Researcher: The target is a type II toxin-antitoxin mRNA interferase toxin of the RelE/StbE family, from Candidatus Peregrinibacteria, possibly just one domain of it. The binder is a nanobody.

Target: MRIRIINTLPKFDKNWDSLSKESQTRAFKTIELFRVNPLHPSLRLHRLHGHLKKYWSISVDLHIRIILRFEGDTAHFFSIGTHALYKKK

Starting design: QVQLVESGGGLVQAGGSLRLSCTASGRTLSNFSVAWFRQAPGKEREFLATVFFSDGETYYMDSVKGRFTISRDKGKNTVYLQMDSLKPEDTAVYYCTATLQRRITARYWGQGTQVTVSS

Backbone model:
């Protein structure tokens, strides 16, 4: 699996701006690891289920996740935040 | 808006050492991650190592861990790649890249420097 391009959607950008500085730093490091080694075990990359089956999740820490979709060698980042945000859909 | 220039490449015997430099101009690297890649003839670019400028944390691919060391000098706005125990298979064009934390889609590349390791 190769990631050449990361694209971010408006919701992700808004989520990003609302993160604490410490969370942004951890997320940045997570994203740079994802860029070069998306299957690294610490990312816990996994596919979502049901009507969200086109989406994947990677973990920034115990609380914060990034929701994304793949298109060829591009990864599209849709949202970042706590697990509770994604229960609302 | 950021320009990266690699230097320090050249010809070296197997078992030897070389230090590459990547110097940025246009702005400081203080909120960037900087990585080294290489590309051998007929192969795709290969990630080697990353350093985060804010705190100096690093990450290495297993293939170069223990032989290559990435480091930064904030005062010189420069990142280094120290390459030890060089092998002929390390022959490639070496590139540095920089990614801005605030805008993770903004990525800058240097033009590359050739490293040739003779047997």
């Amino acid at each position: 699996m190769r990631i050449r391009i990361i694209n971010t959607l408006p919701k992700f950008d808004k989520n990003w701006d609302s993160l604490s500085k410490e969370s942004q730093t951890r997320a940045f490091k997570t994203i740079e690891l994802f860029r070069v080694n998306p299957l690294h075990p610490s990312l816990r990359l996994h596919r979502l289920h049901g009507h969200l089956k086109k989406y994947w999740s990677i973990s920034v820490d115990l609380h914060i996740r990034i929701i994304l979709r793949f298109e060829g060698d591009t990864a599209h980042f849709f949202s970042i935040g706590t697990h509770a945000l994604y229960k609302k859909k | 808006q950021v320009q990266l220039v690699e230097s320090g490449g050249g010809l070296v015997q197997a078992g030897g050492s070389l230090r590459l430099s990547c110097t940025a101009s246009g702005r400081t690297l203080s909120n960037f991650s900087v990585a080294w890649f290489r590309q051998a003839p007929g192969k795709e670019r290969e990630f080697l190592a990353t350093v985060f400028f804010s705190d100096g944390e690093t990450y290495y691919m297993d293939s170069v861990k223990g032989r290559f060391t990435i480091s930064r000098d904030k005062g010189k706005n420069t990142v280094y790649l120290q390459m030890d125990s060089l092998k002929p298979e390390d022959t490639a064009v070496y590139y540095c890249t920089a990614t801005l934390q605030r805008r993770i889609t903004a990525r800058y590349w240097g033009q590359g420097t050739q490293v040739t390791v003779s047997s």

How does it sit?

Modeller: Every structure and effect on binding here comes from computation, not experiment. Numbering runs sequentially along each chain, without an antibody scheme.

The nanobody lies along a target helix. Binder S33 and T99 hydrogen-bond to target E32, F52 rests against target F28, K29 and E32, and D55 and E57 form salt bridges with target K29. Binder Y59 and F47 meet target V36, while Q101 touches F28. From CDR3, I104 reaches a largely hydrophobic patch including target F12, I31 and F77. In the framework, E44 pairs with target R2.

Researcher: What does S33Y do, in the binder's CDR1?

Modeller: Predicted binding is greatly reduced. The serine sits against target F28 and hydrogen-bonds to E32, whereas the tyrosine variant has no reliable pose. A large ring probably cannot fit so close to the helix.

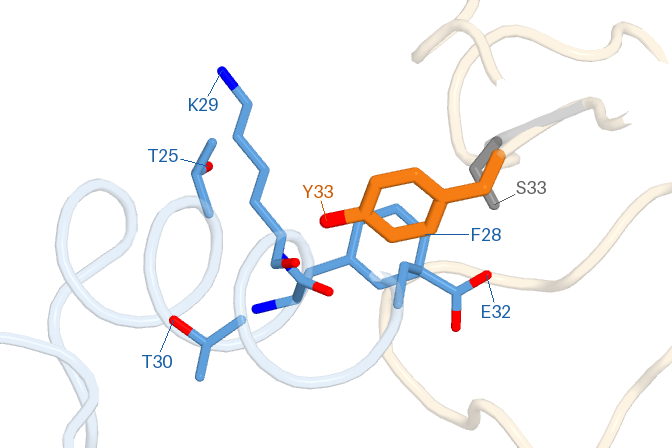
S33Y laid onto the earlier pose near target F28, K29 and E32, with the old side chain gray, the new one orange and target residues blue. Each close-up shows one of several predicted models, with close polar atoms joined by dashes; a bond that most other predictions lack is treated as absent in the text.

Researcher: And Y59D, in CDR2?

Modeller: That is expected to be a much weaker binder. The tyrosine covers target L33 and V36 and hydrogen-bonds to N37. With aspartate, the model cannot place the nanobody confidently, plausibly because a short, charged group replaces neither the ring's surface nor its reach.

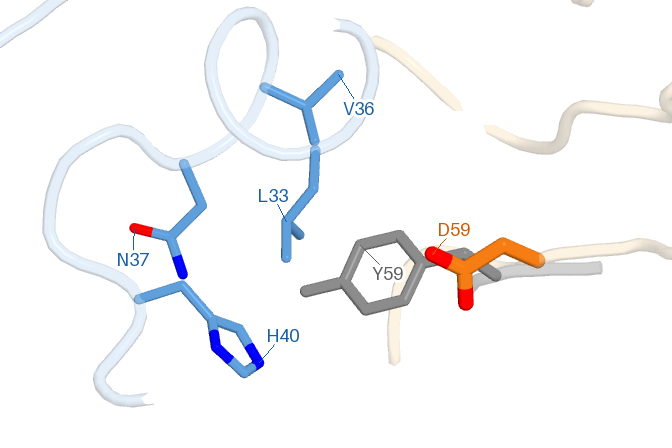
Y59D with target L33, V36, N37 and H40.

Researcher: What about L100I, in CDR3?

Modeller: Predicted binding is essentially unchanged. Leucine and isoleucine both only graze target F28, so moving the branch point seems to matter little.

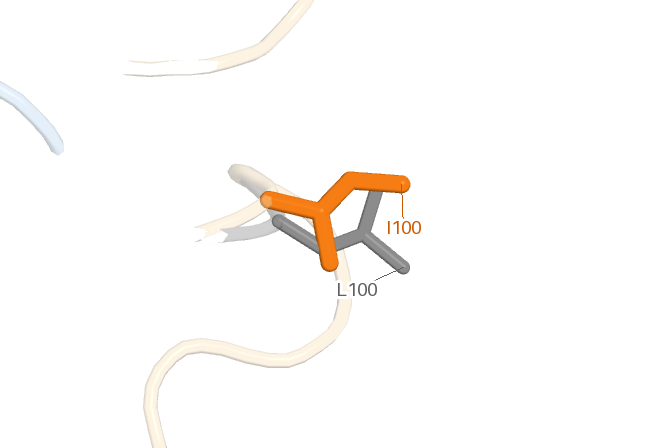
L100I, with no target residue near enough to draw.

Researcher: And the smaller swap there, L100V?

Modeller: It also leaves predicted binding about level. Valine brushes target F28 just as leucine does, suggesting that little depends on this side chain's length. The starting design remains the current lead.

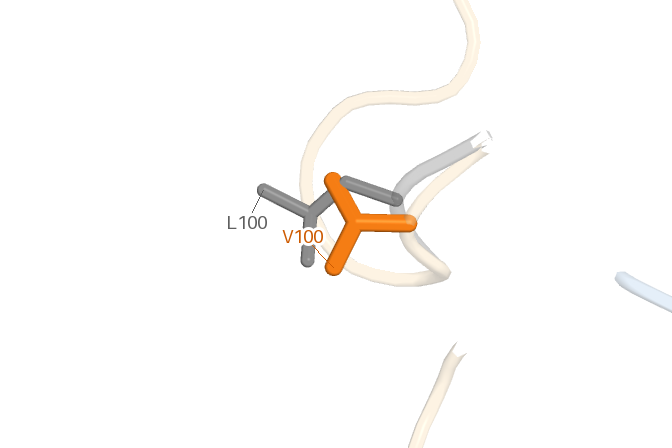
L100V, with no target residue in drawing range.

Researcher: How does F52V fare, in CDR2?

Modeller: Predicted binding is sharply reduced. The phenylalanine lies across target F28, K29 and E32, and valine yields no dependable pose. Valine is hydrophobic too, but probably too short to span that stretch of helix.

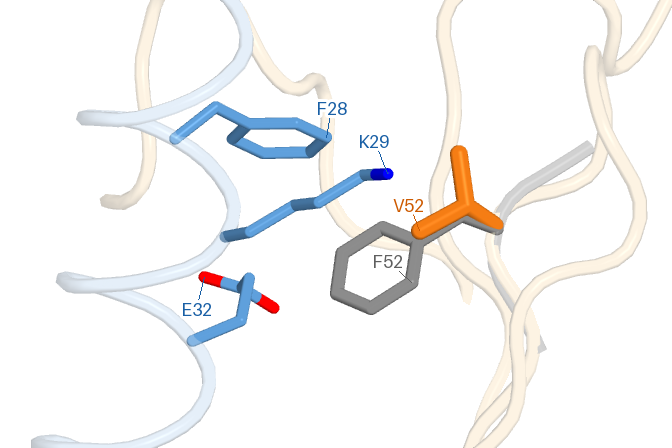
F52V overlaid on the earlier pose, with target F28, K29 and E32.

Researcher: What if the swap is F52D?

Modeller: Expect a far weaker binder, with no trustworthy pose. Aspartate could in principle pair with target K29, but it gives up the ring's packing against F28 and brings negative charge near E32.

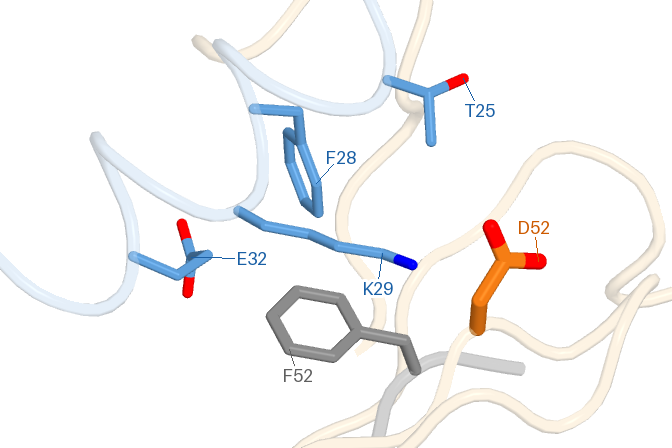
F52D with target T25, F28, K29 and E32.

Researcher: What comes of S54D, in the same loop?

Modeller: Predicted binding is improved, and this becomes the current lead. Neither serine nor aspartate holds a steady contact with the target. Elsewhere, binder R107 gains a salt bridge with target E32, while T99 loses its hydrogen bond to that residue. The effect may be indirect, and the contacts do not establish its cause.

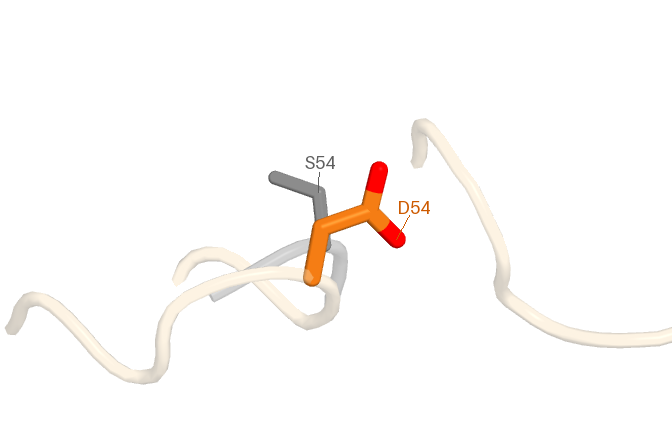
S54D, with no target residue close enough to show.

Researcher: With D54 in place, what does D55W do?

Modeller: It greatly reduces predicted binding. The aspartate forms a salt bridge with target K29, and the tryptophan variant cannot be positioned with confidence. Losing the charge, adding bulk, or both could be responsible.

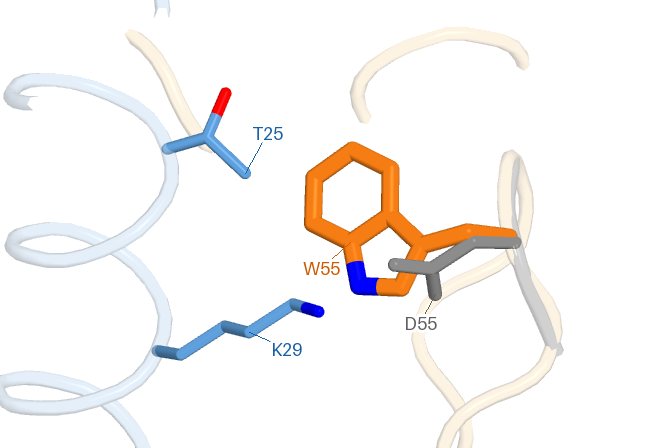
D55W superimposed on the earlier pose, with target T25 and K29.

Researcher: How about F52K?

Modeller: This variant is expected to be much weaker than the current lead. The ring's contacts with target F28, K29 and E32 give way to an uncertain pose. Lysine is long, but it lacks a flat face, and its charge may be unwelcome beside K29.

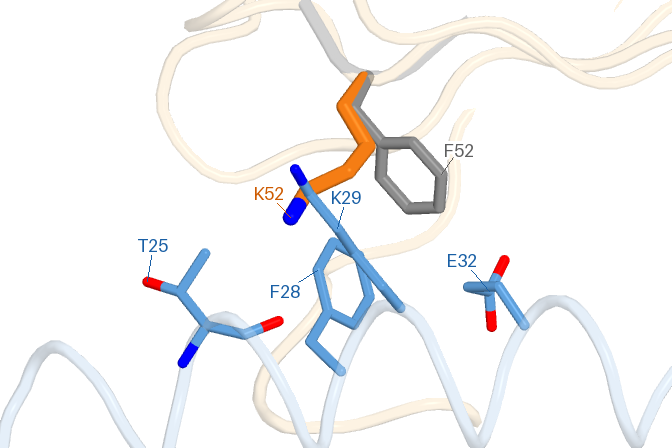
F52K placed on the earlier pose, with target T25, F28, K29 and E32.

Researcher: And Y59T?

Modeller: Predicted binding is heavily reduced, and no convincing pose emerges. In the current lead, the tyrosine touches target H40 as well as L33 and V36, and hydrogen-bonds to N37. Threonine has a hydroxyl too, but like aspartate it is probably too short to cover this patch.

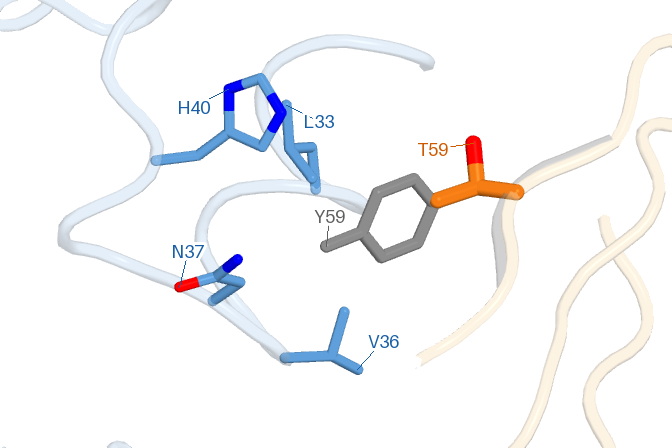
Y59T set on the earlier pose, with target L33, V36, N37 and H40.

Researcher: What happens with F52L?

Modeller: Predicted binding is reduced, though less severely than with the other swaps here. Leucine keeps target F28 and K29 but loses E32. Binder T50 and Y59 now pack against E32, and F47 against R35, while the S33–E32 and Y59–N37 hydrogen bonds and T99's packing on E32 disappear. A sizeable hydrophobic group apparently preserves the pose, but the aromatic ring seems to seat it better.

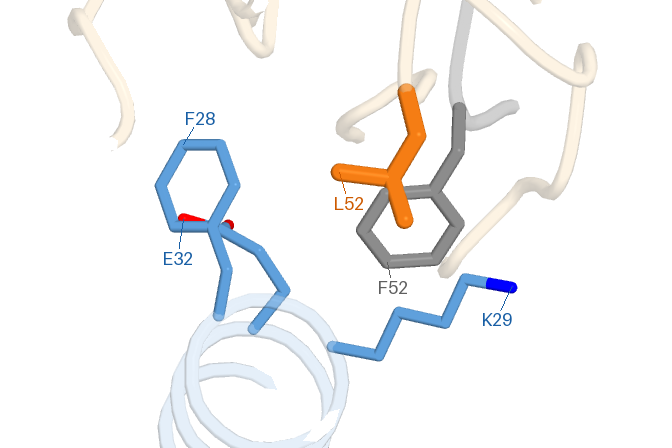
F52L with target F28, K29 and E32.

Researcher: What does I104R do, in CDR3?

Modeller: It is expected to give a weaker binder. Isoleucine nestles among target T8, F12, F28, I31 and F77, with a backbone hydrogen bond to R35. Arginine merely skims T8 and D13, and binder T105 loses target N7. Binder R103 picks up target D13, W16 and a salt bridge with D17, evidently not enough to compensate. The hydrophobic patch probably disfavors a charged group.

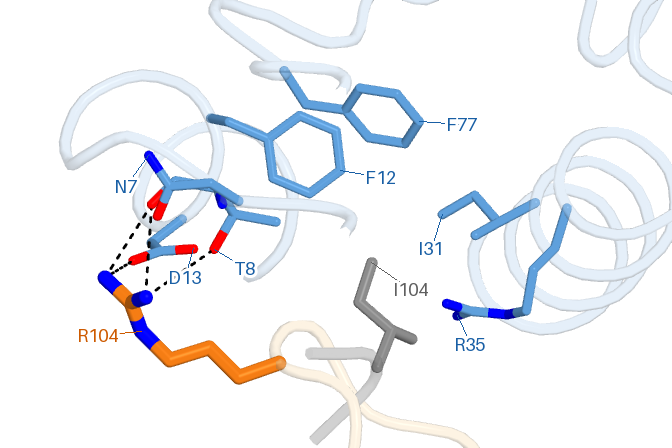
I104R with target T8, F12, D13, I31, R35 and F77.

Researcher: And T99N, in that same loop?

Modeller: Predicted binding is reduced. Asparagine packs against target E32 as threonine does, but binder I104 loses contact with target F12. Replacing the branched side chain may shift CDR3 enough to loosen that packing.

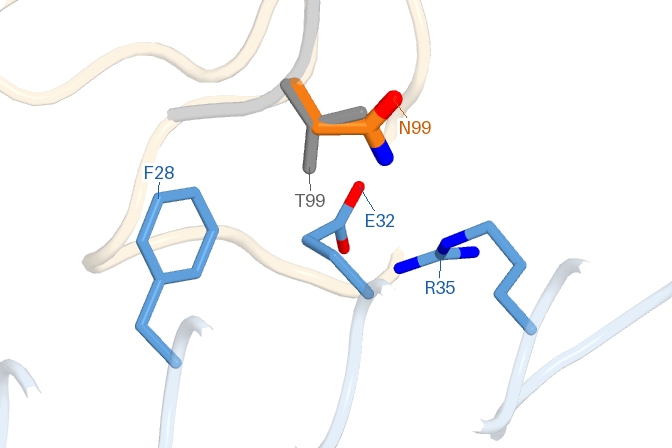
T99N with target F28, E32 and R35.

Researcher: How does the R102S step turn out?

Modeller: The result is expected to be a stronger binder, and it becomes the current lead, carrying D54 and S102. Neither arginine nor serine makes a lasting target contact at this CDR3 position, so the contacts do not explain the gain.

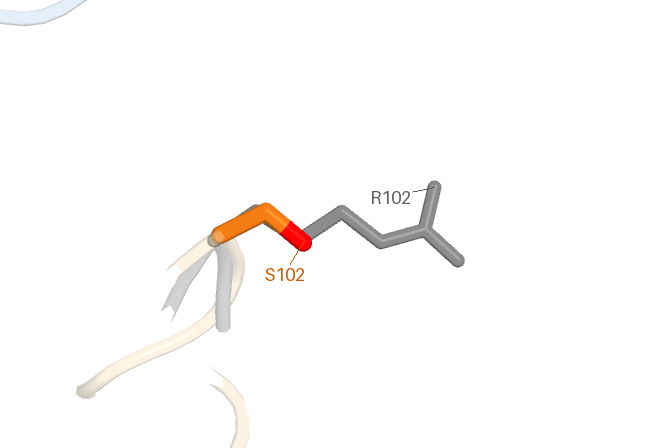
R102S, with no target residue near enough to appear.

Researcher: What about T105S?

Modeller: Predicted binding is about unchanged. Threonine packs against target N7 and T8 on a strand, whereas serine only brushes those and I6. The methyl group seems to add little, and the current lead keeps threonine.

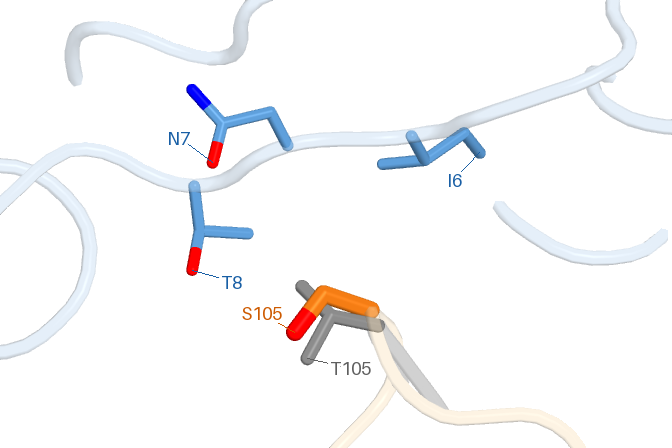
T105S with target I6, N7 and T8.

Researcher: Back in CDR1, what does S33A do?

Modeller: It improves predicted binding and joins D54 and S102 in the current lead. Alanine keeps the serine's packing against target F28 and E32 but gives up the hydrogen bond to E32. Taken with the tyrosine result, this suggests that a small, snug side chain matters more than that bond, which may not repay the cost of pulling a hydroxyl out of water.

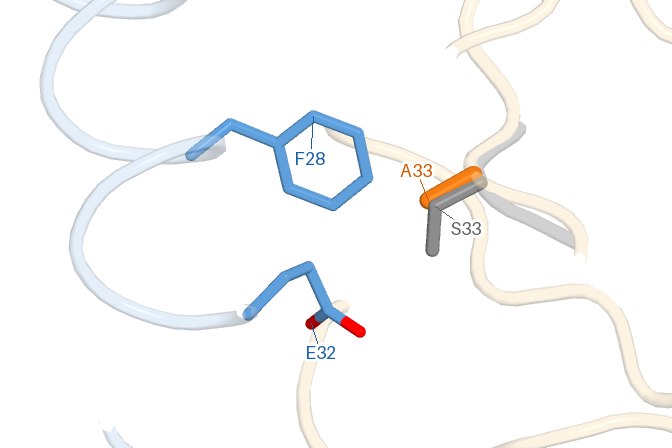
S33A with target F28 and E32.

Researcher: And T58A, in CDR2?

Modeller: Predicted binding is reduced, although neither residue steadily touches the target. The binder loses the E44–R2 salt bridge, the Y59–N37 hydrogen bond and T99's packing on E32. Binder Y59 gains contact with target E32 and M61 with V36, while E44 ends up near the like-charged target D73. Threonine may help hold the neighboring Y59 in position.

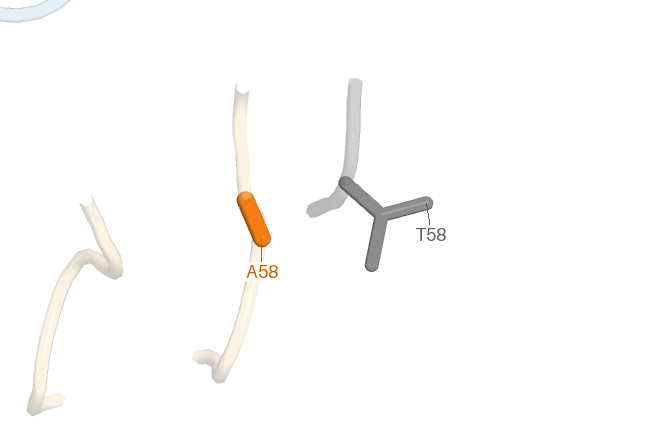
T58A, with no target residue within drawing distance.

Researcher: Which design comes out best overall?

Modeller: The one carrying S33A, S54D and R102S. It is expected to be a much stronger binder than the start, and its interface is modelled with confidence. The R107–E32 salt bridge seen after S54D is absent, with binder R107 instead lying against the like-charged target R35.

Final design: QVQLVESGGGLVQAGGSLRLSCTASGRTLSNFAVAWFRQAPGKEREFLATVFFDDGETYYMDSVKGRFTISRDKGKNTVYLQMDSLKPEDTAVYYCTATLQSRITARYWGQGTQVTVSS

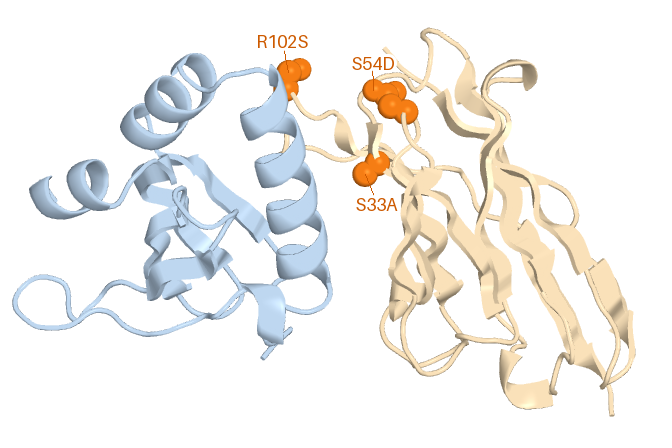
The final complex, with the target pale blue, the binder pale orange and side chains that differ from the start as orange spheres.

Researcher: So what does this target want from a binder?

Modeller: The predictions favor close packing along the target helix from F28 to V36. That means a small residue at binder position 33, preferably alanine, with phenylalanine at 52 and tyrosine at 59. They favor aspartate at 55 facing target K29, and hydrophobic isoleucine at 104 against target F12, I31 and F77. Threonine is preferred at 58 and 99, perhaps to support nearby contacts. Aspartate at 54 and serine at 102 help for reasons that remain unclear, while 100 and 105 tolerate the conservative swaps tried.

They argue against bulk at 33, tryptophan at 55, short or charged replacements for the rings at 52 and 59, and arginine at 104.